# Reshaping a minibinder against a tail assembly chaperone

Our target is a tail assembly chaperone from unclassified Caudoviricetes.

Target sequence: MDSIIEFLDARIAEDETQARAALATVAPDEWENPAELGNFYPKDIAFWNRQTPRRVLAECAAKRVMLSGWQRMVVEHRRAFKVDPPLSPVIGAFAAVYKDHPDYQQEWA

Starting minibinder: SSKVEKITKEESKKIVDKKIEKIKKYVEENDVDENYKKVIKVFIEELDKVKTNPVLVVAMLELQGVFFKDKDIKKFFKELKEELENA

A model of the two together, with the target as the first chain:
């Protein structure tokens, strides 16, 4: 249980670091239309305009709320029952977002 | 999930508060295992933290299925999810 929580915390921190670095590289308002920072097919412009560093940071904040709540529940379950709960399929799905990372463990699937 | 994006913070708070009170009353009126009560208390506290954000409430409800074996407690959380999705 603790290994998947540590894995997710590290992956979220990496995403936050990359999003913050992107904001520091150009003027923050230029990231409001990221498709204008590259050469994209017109059919893909709406998709690329949604891939902002601010969106990444907002998603990371939501992931952290959920991971923190999950961790607190695991701690209390462990205290109450002296064993960890089963892995939530939702937490397994969060980890699968990062399944190409070398620290990803297949048993989390 | 697109449906939960339409409800307001105040609507979400009202729905969550009402369900939390029902769960607390159920726990008070029934012989619920003491260790199980401790886990329910923590979950209620986590729901309370996010109660104005219906998307996060639904996400928390999806996370918690492995903690609760009591069918009446599971029913309360299933009903909460449905109320937020259909509000």
């Amino acid at each position: 249980m603790d290994s998947i929580i540590e894995f997710l915390d590290a992956r979220i921190a990496e995403d936050e670091t990359q999003a913050r670095a992107a904001l520091a590289t150009v003027a923050p308002d230029e990231w409001e239309n990221p498709a204008e920072l590259g050469n994209f097919y017109p059919k893909d412009i709406a998709f690329w305009n949604r891939q902002t560093p601010r969106r990444v940071l907002a998603e990371c904040a939501a992931k952290r709320v959920m991971l923190s709540g999950w961790q607190r529940m695991v701690v209390e379950h462990r205290r109450a029952f002296k064993v960890d709960p089963p892995l939530s399929p939702v937490i397994g799905a969060f980890a699968a977002v990062y399944k190409d990372h070398p620290d990803y463990q297949q048993e989390w699937a | 999930s697109s449906k939960v994006e339409k409800i307001t913070k105040e609507e979400s708070k009202k729905i969550v508060d009402k369900k939390i009170e029902k769960i607390k009353k159920y726990v008070e009126e029934n012989d619920v295992d003491e260790n199980y009560k401790k886990v329910i208390k923590v979950f209620i506290e986590e729901l309370d933290k996010v109660k104005t954000n219906p998307v996060l409430v639904v996400a928390m409800l999806e996370l918690q299925g492995v903690f609760f074996k009591d069918k009446d407690i599971k029913k309360f959380f299933k009903e909460l999810k449905e109320e937020l999705e259909n509000a």

Every structure here is a computer model, and every effect on binding is predicted from those models, not measured.

## V42F/L63A

Following V42F/L63A, our first candidate is predicted to bind far more weakly than its parent, the starting design. It cannot be placed reliably on the target. In the parent, V42 on the binder's second helix rests against target R72, M73 and E76, while L63 on the third meets target M66, V90 and I91. Phenylalanine may crowd one site and alanine leave the other hollow, but we cannot separate the two.

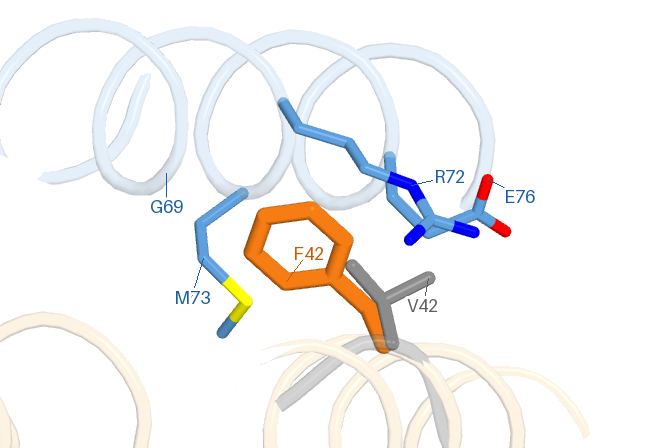
V42F near target G69, R72, M73 and E76, with the variant overlaid on the parent's pose; in all close-ups, the old side chain is gray, the new one orange and the target's residues blue. Dashes in these pictures mark polar contacts in a single prediction; the text counts only contacts that most of the models share.

## E45G

E45G likely makes a far poorer binder than the parent. The glutamate, on the binder's second helix, lies against target R72 and forms a salt bridge with it. With glycine, the model finds no convincing complex. We have removed a charge partner and added a residue that loosens helices, and either could be responsible.

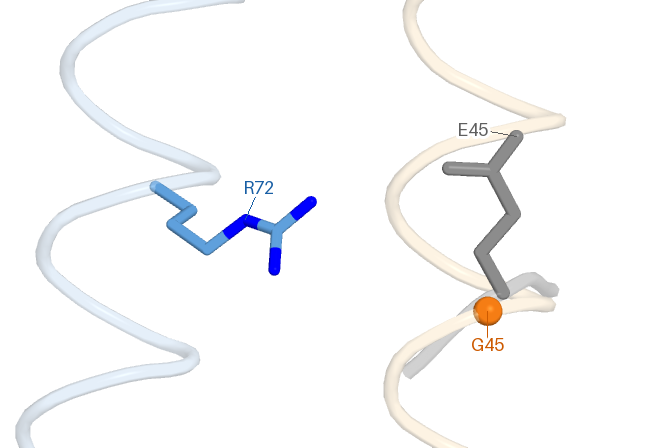
E45G beside target R72.

## N35I/V42G

For the complex, N35I/V42G is a change predicted to reduce affinity sharply, leaving the binder's position uncertain. In the parent, binder N35 touches target A80 and F81 and hydrogen-bonds to the A80 backbone. An isoleucine side chain cannot make that bond, and glycine at 42 has nothing to offer target R72, M73 and E76. Both losses may matter.

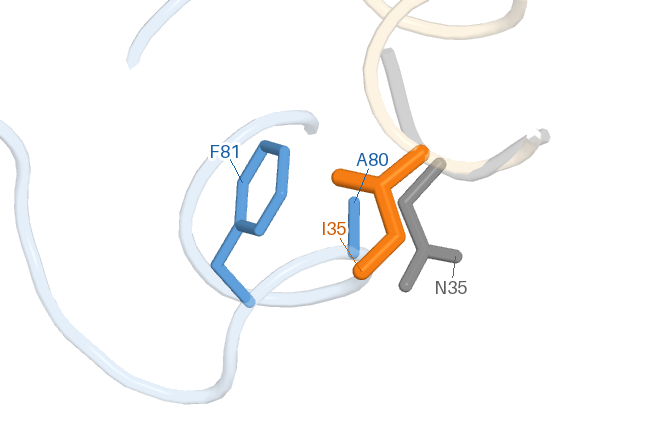
N35I with target A80 and F81, the variant overlaid on the parent's pose.

## L63V/F67Y

With L63V/F67Y, predicted binding is much weaker, and no dependable arrangement emerges. Look at the company binder F67 keeps in the parent: from the third helix, it reaches target W70, M73, V74, H77 and P85. Tyrosine's hydroxyl may be hard to accommodate in that largely nonpolar pocket. Meanwhile, valine at 63 is shorter than leucine and less comfortable in a helix.

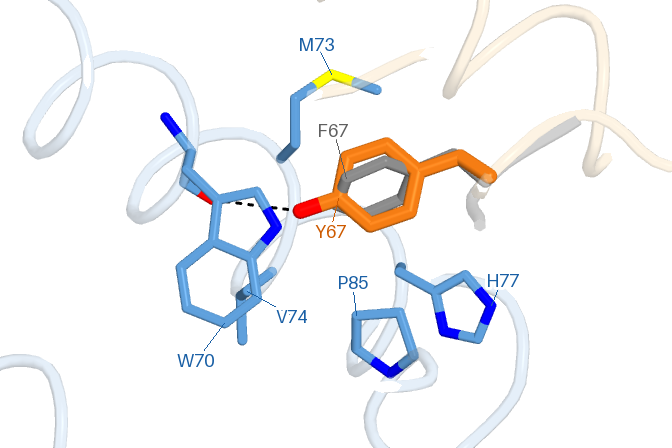
F67Y among target W70, M73, V74, H77 and P85.

## V42K/F68W

V42K/F68W is likely far worse than the parent, and it too lacks a trustworthy bound model. Lysine at binder position 42 might pair with target E76, but it also brings positive charge toward R72 and M73. F68, in the loop after the binder's third helix, leans on target M73, where tryptophan may be too bulky. Either replacement could be the cause.

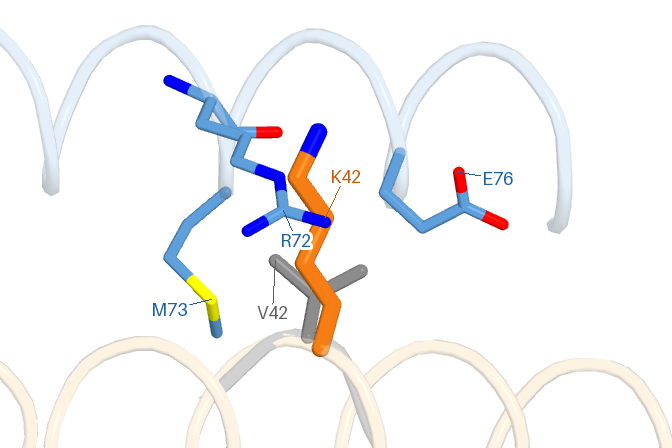
V42K near target R72, M73 and E76, the variant overlaid on the parent's pose.

## L63M/F76L

L63M/F76L is predicted to enhance affinity, and this candidate becomes the parent. Binder M63 keeps leucine's contacts with target M66, V90 and I91 and adds W70, although a backbone hydrogen bond to S88 drops out of this model. Binder L56 also comes to rest on target M66.

Flexible methionine plausibly fits this hydrophobic patch well. Position 76, on the binder's fourth helix, has no steady target contact before or after, but it could act through the fold, so the credit belongs to the pair.

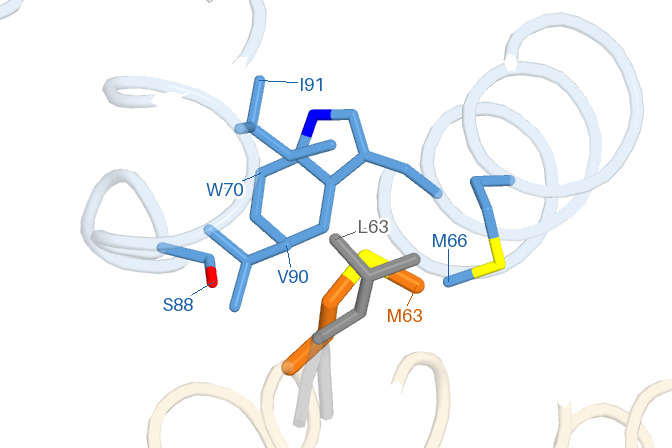
L63M with target M66, W70, S88, V90 and I91.

## F68D

After F68D, the binder is expected to bind far more weakly, and it has no well-defined position on the target. Yet in the current parent, F68 only grazes target M73. So why such a large effect? The contact hardly explains it. Perhaps this side chain supports the binder's own core, where a charged aspartate would be costly.

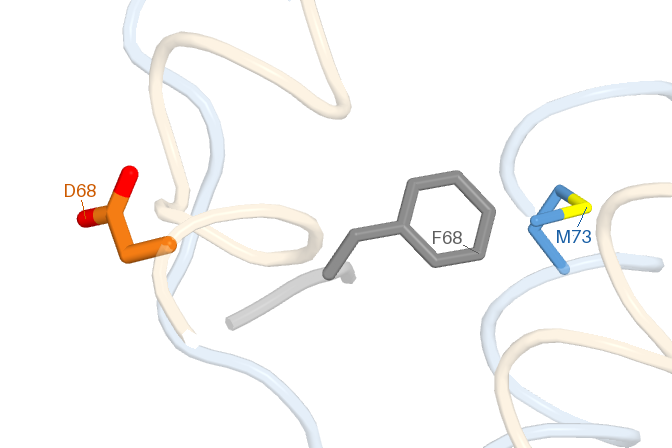
F68D near target M73, the variant overlaid on the parent's pose.

## M63Q/F68I

M63Q/F68I likely gives a much poorer binder than the parent. Binder Q63 still touches target M66 and V90, but loses W70 and I91. Isoleucine at 68 makes no steady target contact, and binder V66 slips away from target S88. Glutamine is about as long as methionine, so its polar tip may be the trouble, though the second replacement prevents a clean test.

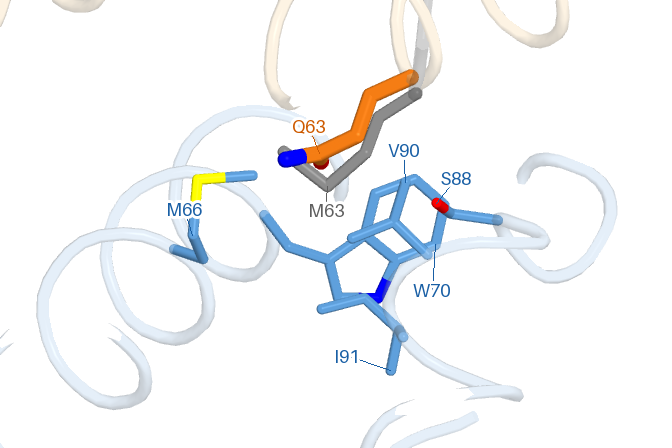
M63Q with target M66, W70, S88, V90 and I91.

## V50W/E62R

V50W/E62R is predicted to reduce affinity. At binder position 50, tryptophan turns a marginal contact with target V65 into a firm one, and binder L56 reaches V65 too. At 62, glutamate brushes target S88 and V90, whereas arginine brushes only V90. The contacts do not explain the decline, and we see that extra packing need not improve a design.

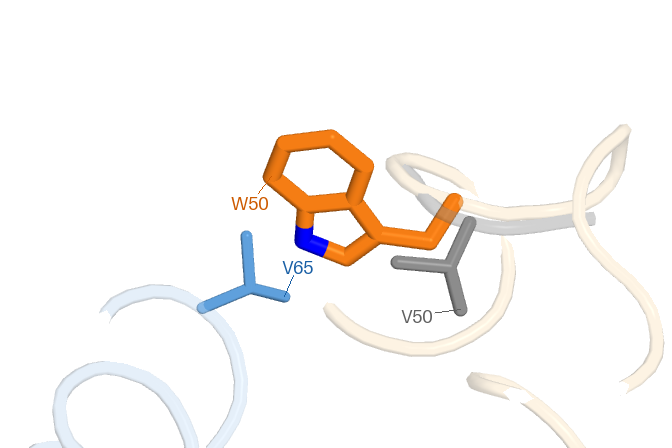
V50W beside target V65.

## K38H/E46Y

Following K38H/E46Y, modelled binding is far weaker, with no reliable complex. Both positions are on the binder's second helix. In the parent, K38 lies against target E76, and E46 sits over target G69 while forming a salt bridge with R72. Tyrosine gives up that bridge and demands more room, while histidine is shorter than lysine and usually neutral. Either could unsettle this helix's fit.

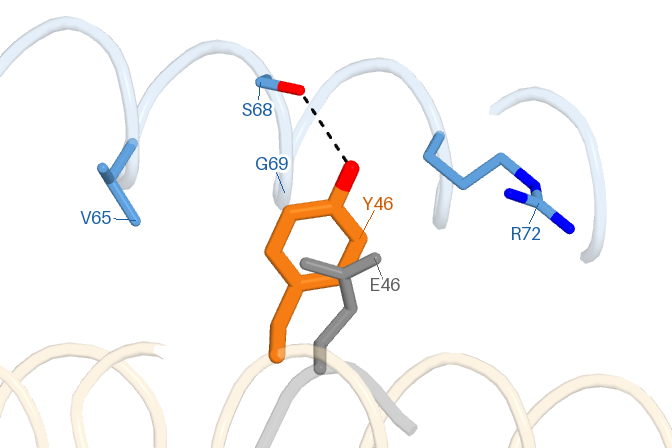
E46Y near target V65, S68, G69 and R72.

## V42P

V42P is likely far poorer than the parent, and the model cannot settle on a bound arrangement. Here binder position 42 changes alone. Proline lacks the backbone hydrogen a helix needs, so it probably distorts the very stretch that faces target R72, M73 and E76. Together with the earlier variants, this suggests a site suited to a compact, nonpolar residue that keeps the helix intact.

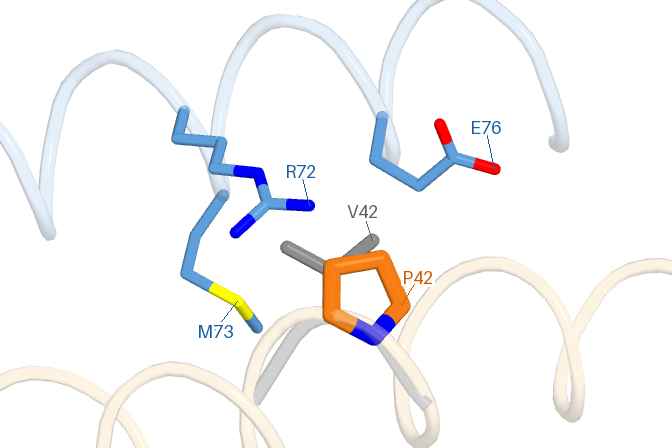
V42P with target R72, M73 and E76, the variant overlaid on the parent's pose.

## F43W/E46L

For F43W/E46L, the prediction is a large loss of affinity. Binder W43 touches target M73, just as phenylalanine does. L46 keeps target G69 and adds M73, but the salt bridge to R72 is gone. Elsewhere, binder E62 gains contact with target V90, and binder V39 loses target E76. The missing bridge is a reasonable suspect, as it is with E46Y, though neither candidate isolates it.

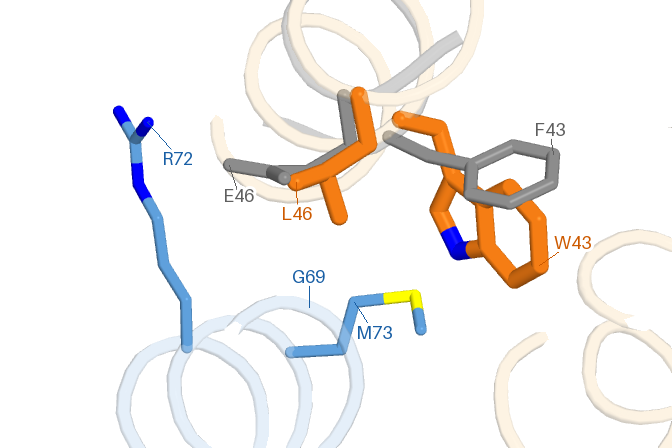
F43W and E46L with target G69, R72 and M73.

## D33N/M63L

With D33N/M63L, the binder is predicted to hold the target far more weakly. Restoring leucine at binder position 63 preserves the contacts with target M66, W70, V90 and I91, and even recovers the backbone hydrogen bond to S88. In a binder loop, N33 loses aspartate's faint contact with target F81. These contacts cannot account for so large a drop. It is consistent with a preference for methionine at 63, but the lost charge at 33 may matter too.

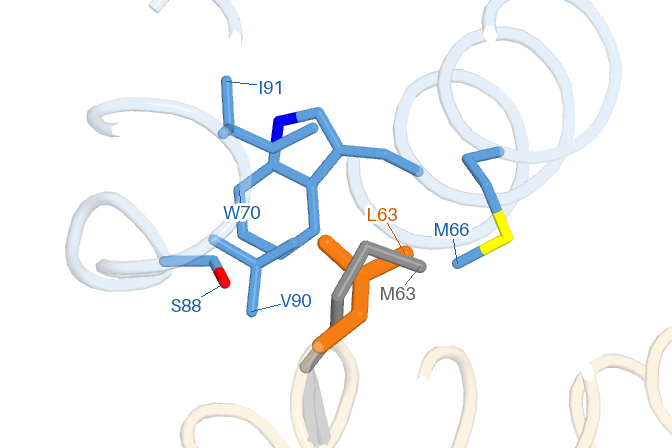
M63L with target M66, W70, S88, V90 and I91.

## D33W/V50F

D33W/V50F likely makes a far worse binder than the parent, and its placement is unresolved. Both original residues are peripheral: binder D33 skims target F81, and V50 skims target V65. Large rings at these edges might clash or disturb the binder's fold. Notice that both positions have now changed in separate losing candidates, always with a partner.

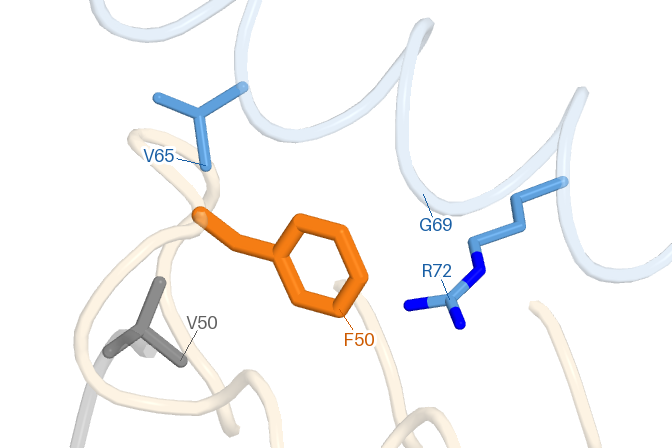
V50F near target V65, G69 and R72, the variant overlaid on the parent's pose.

## V66K

V66K is computed to lower affinity greatly, and yields no credible complex. In the parent, V66 on the binder's third helix nestles against target W70 and the loop residues P86 and S88. Lysine probably forces a long, charged side chain into a space with no acidic partner among those neighbors.

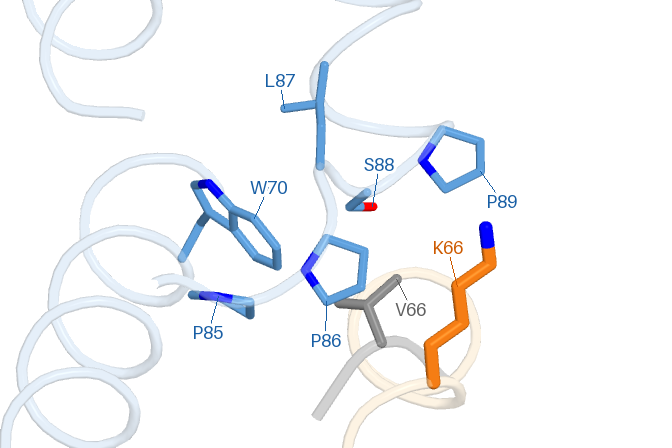
V66K beside target W70, P85, P86, L87, S88 and P89.

## Q64M

Following Q64M, the binder is predicted to bind more strongly, and we have a new parent. Glutamine, on the binder's third helix, makes only glancing contact with target M73. Methionine settles against G69, W70 and M73. Because glycine has no side chain, G69 leaves a hollow on the target helix, which a flexible, nonpolar residue can plausibly fill. This replacement comes alone, so we can credit it with the gain.

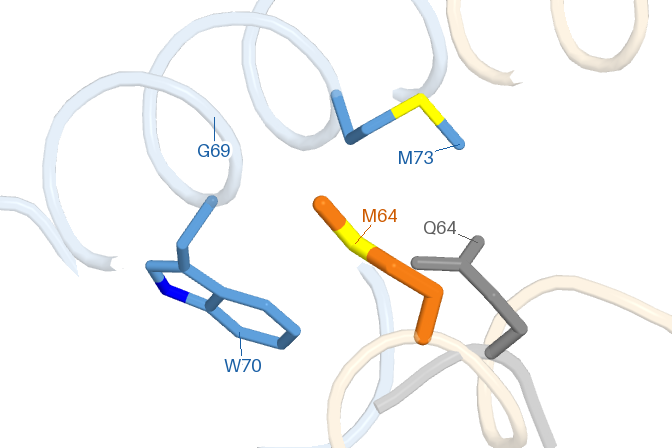
Q64M with target G69, W70 and M73.

## M60L/F67N

M60L/F67N is likely much poorer than the parent, with no reliable fit to the target. Leucine at binder position 60 keeps the nonpolar character that suits target M66, though it changes the shape. At 67, small, polar asparagine replaces the ring that fills the pocket between target W70, M73, V74, H77 and P85. That looks the more damaging replacement, but this is an inference.

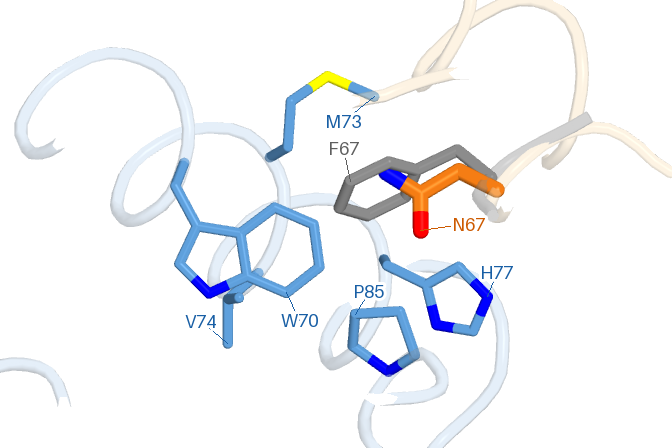
F67N among target W70, M73, V74, H77 and P85.

## N35R/A59E

N35R/A59E is predicted to be roughly neutral for affinity, so we keep the parent. Binder R35 still touches target A80 and F81, without the hydrogen bond to the A80 backbone. E59, like alanine, meets target M66, while binder E45 loses its close packing against target R72. Positions 35 and 59 seem to have some latitude, unless their effects cancel.

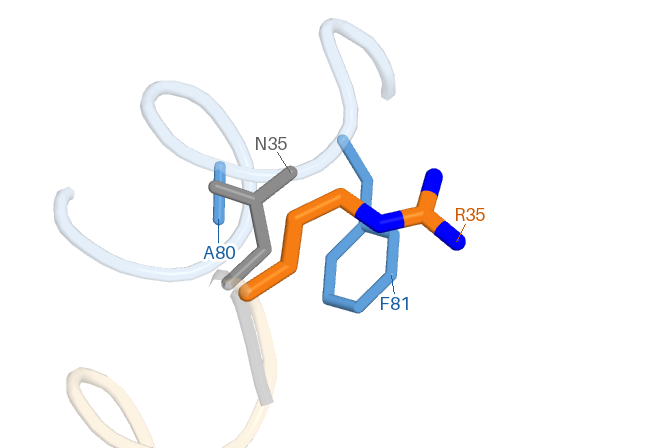
N35R with target A80 and F81.

## V39L/F68L

With V39L/F68L, predicted binding is stronger, and both replacements are carried forward. On the binder's second helix, V39 touches only target E76, whereas the longer leucine also reaches M73 and H77. Binder L68 gives up phenylalanine's contact with M73. Binder K38, E45 and V66 also lose their packing against target E76, R72 and S88, respectively.

The reach of L39 may outweigh those losses, and L68 may preserve nonpolar support within the binder that aspartate cannot provide. Neither replacement is tested alone.

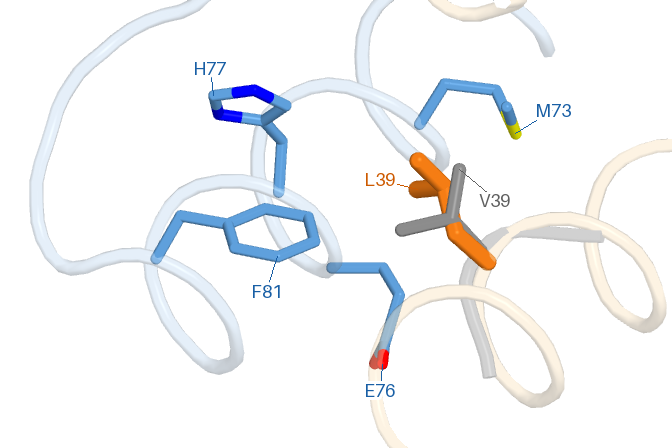
V39L near target M73, E76, H77 and F81.

## What this target wants from a binder

The best design combines L63M/F76L, Q64M and V39L/F68L. It is predicted to bind far better than the starting design, with a confidently modelled interface.

Final sequence: SSKVEKITKEESKKIVDKKIEKIKKYVEENDVDENYKKLIKVFIEELDKVKTNPVLVVAMLEMMGVFLKDKDIKKLFKELKEELENA

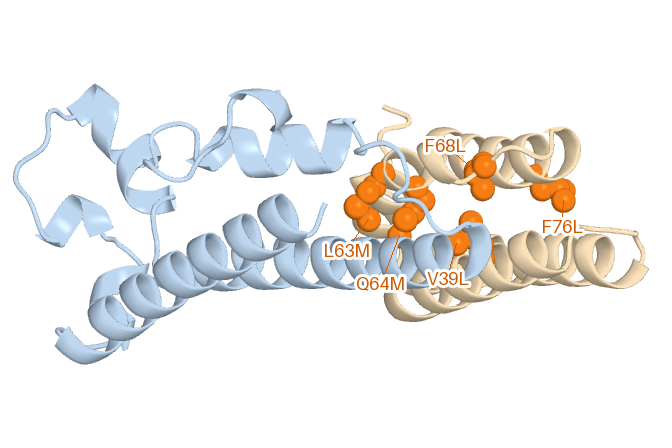
The whole final complex, with the target pale blue, the binder pale orange and the side chains that differ from the start as orange spheres.

The predictions favor a nonpolar center carried by the binder's second and third helices. On the third, they favor flexible methionines at 63 and 64, covering target M66, G69, W70, M73, V90 and I91. The evidence is clearest at 64. Beside them, binder V66 meets target W70, F67 fills the pocket by H77 and P85, and L56, A59 and M60 surround target M66.

On the second helix, the favored residues are leucine at 39, compact valine at 42 and phenylalanine at 43, all against target M73. Binder E45 and E46 supply negative charge for salt bridges with target R72. At the edge, binder N35 hydrogen-bonds to target R79 and the A80 backbone, although this position appears more forgiving.

Judging by the single replacements, we should avoid proline at binder position 42, glycine at 45, lysine at 66 and aspartate at 68, which seems best kept nonpolar even without a target contact. The paired replacements argue, less firmly, against shorter or polar residues at 63, added polarity at 67, losing the acid at 46, and large rings at 33, 42 or 50. Overall, the predictions favor filling the target's nonpolar hollows with moderately sized side chains while keeping the helices and the salt bridges to R72 intact.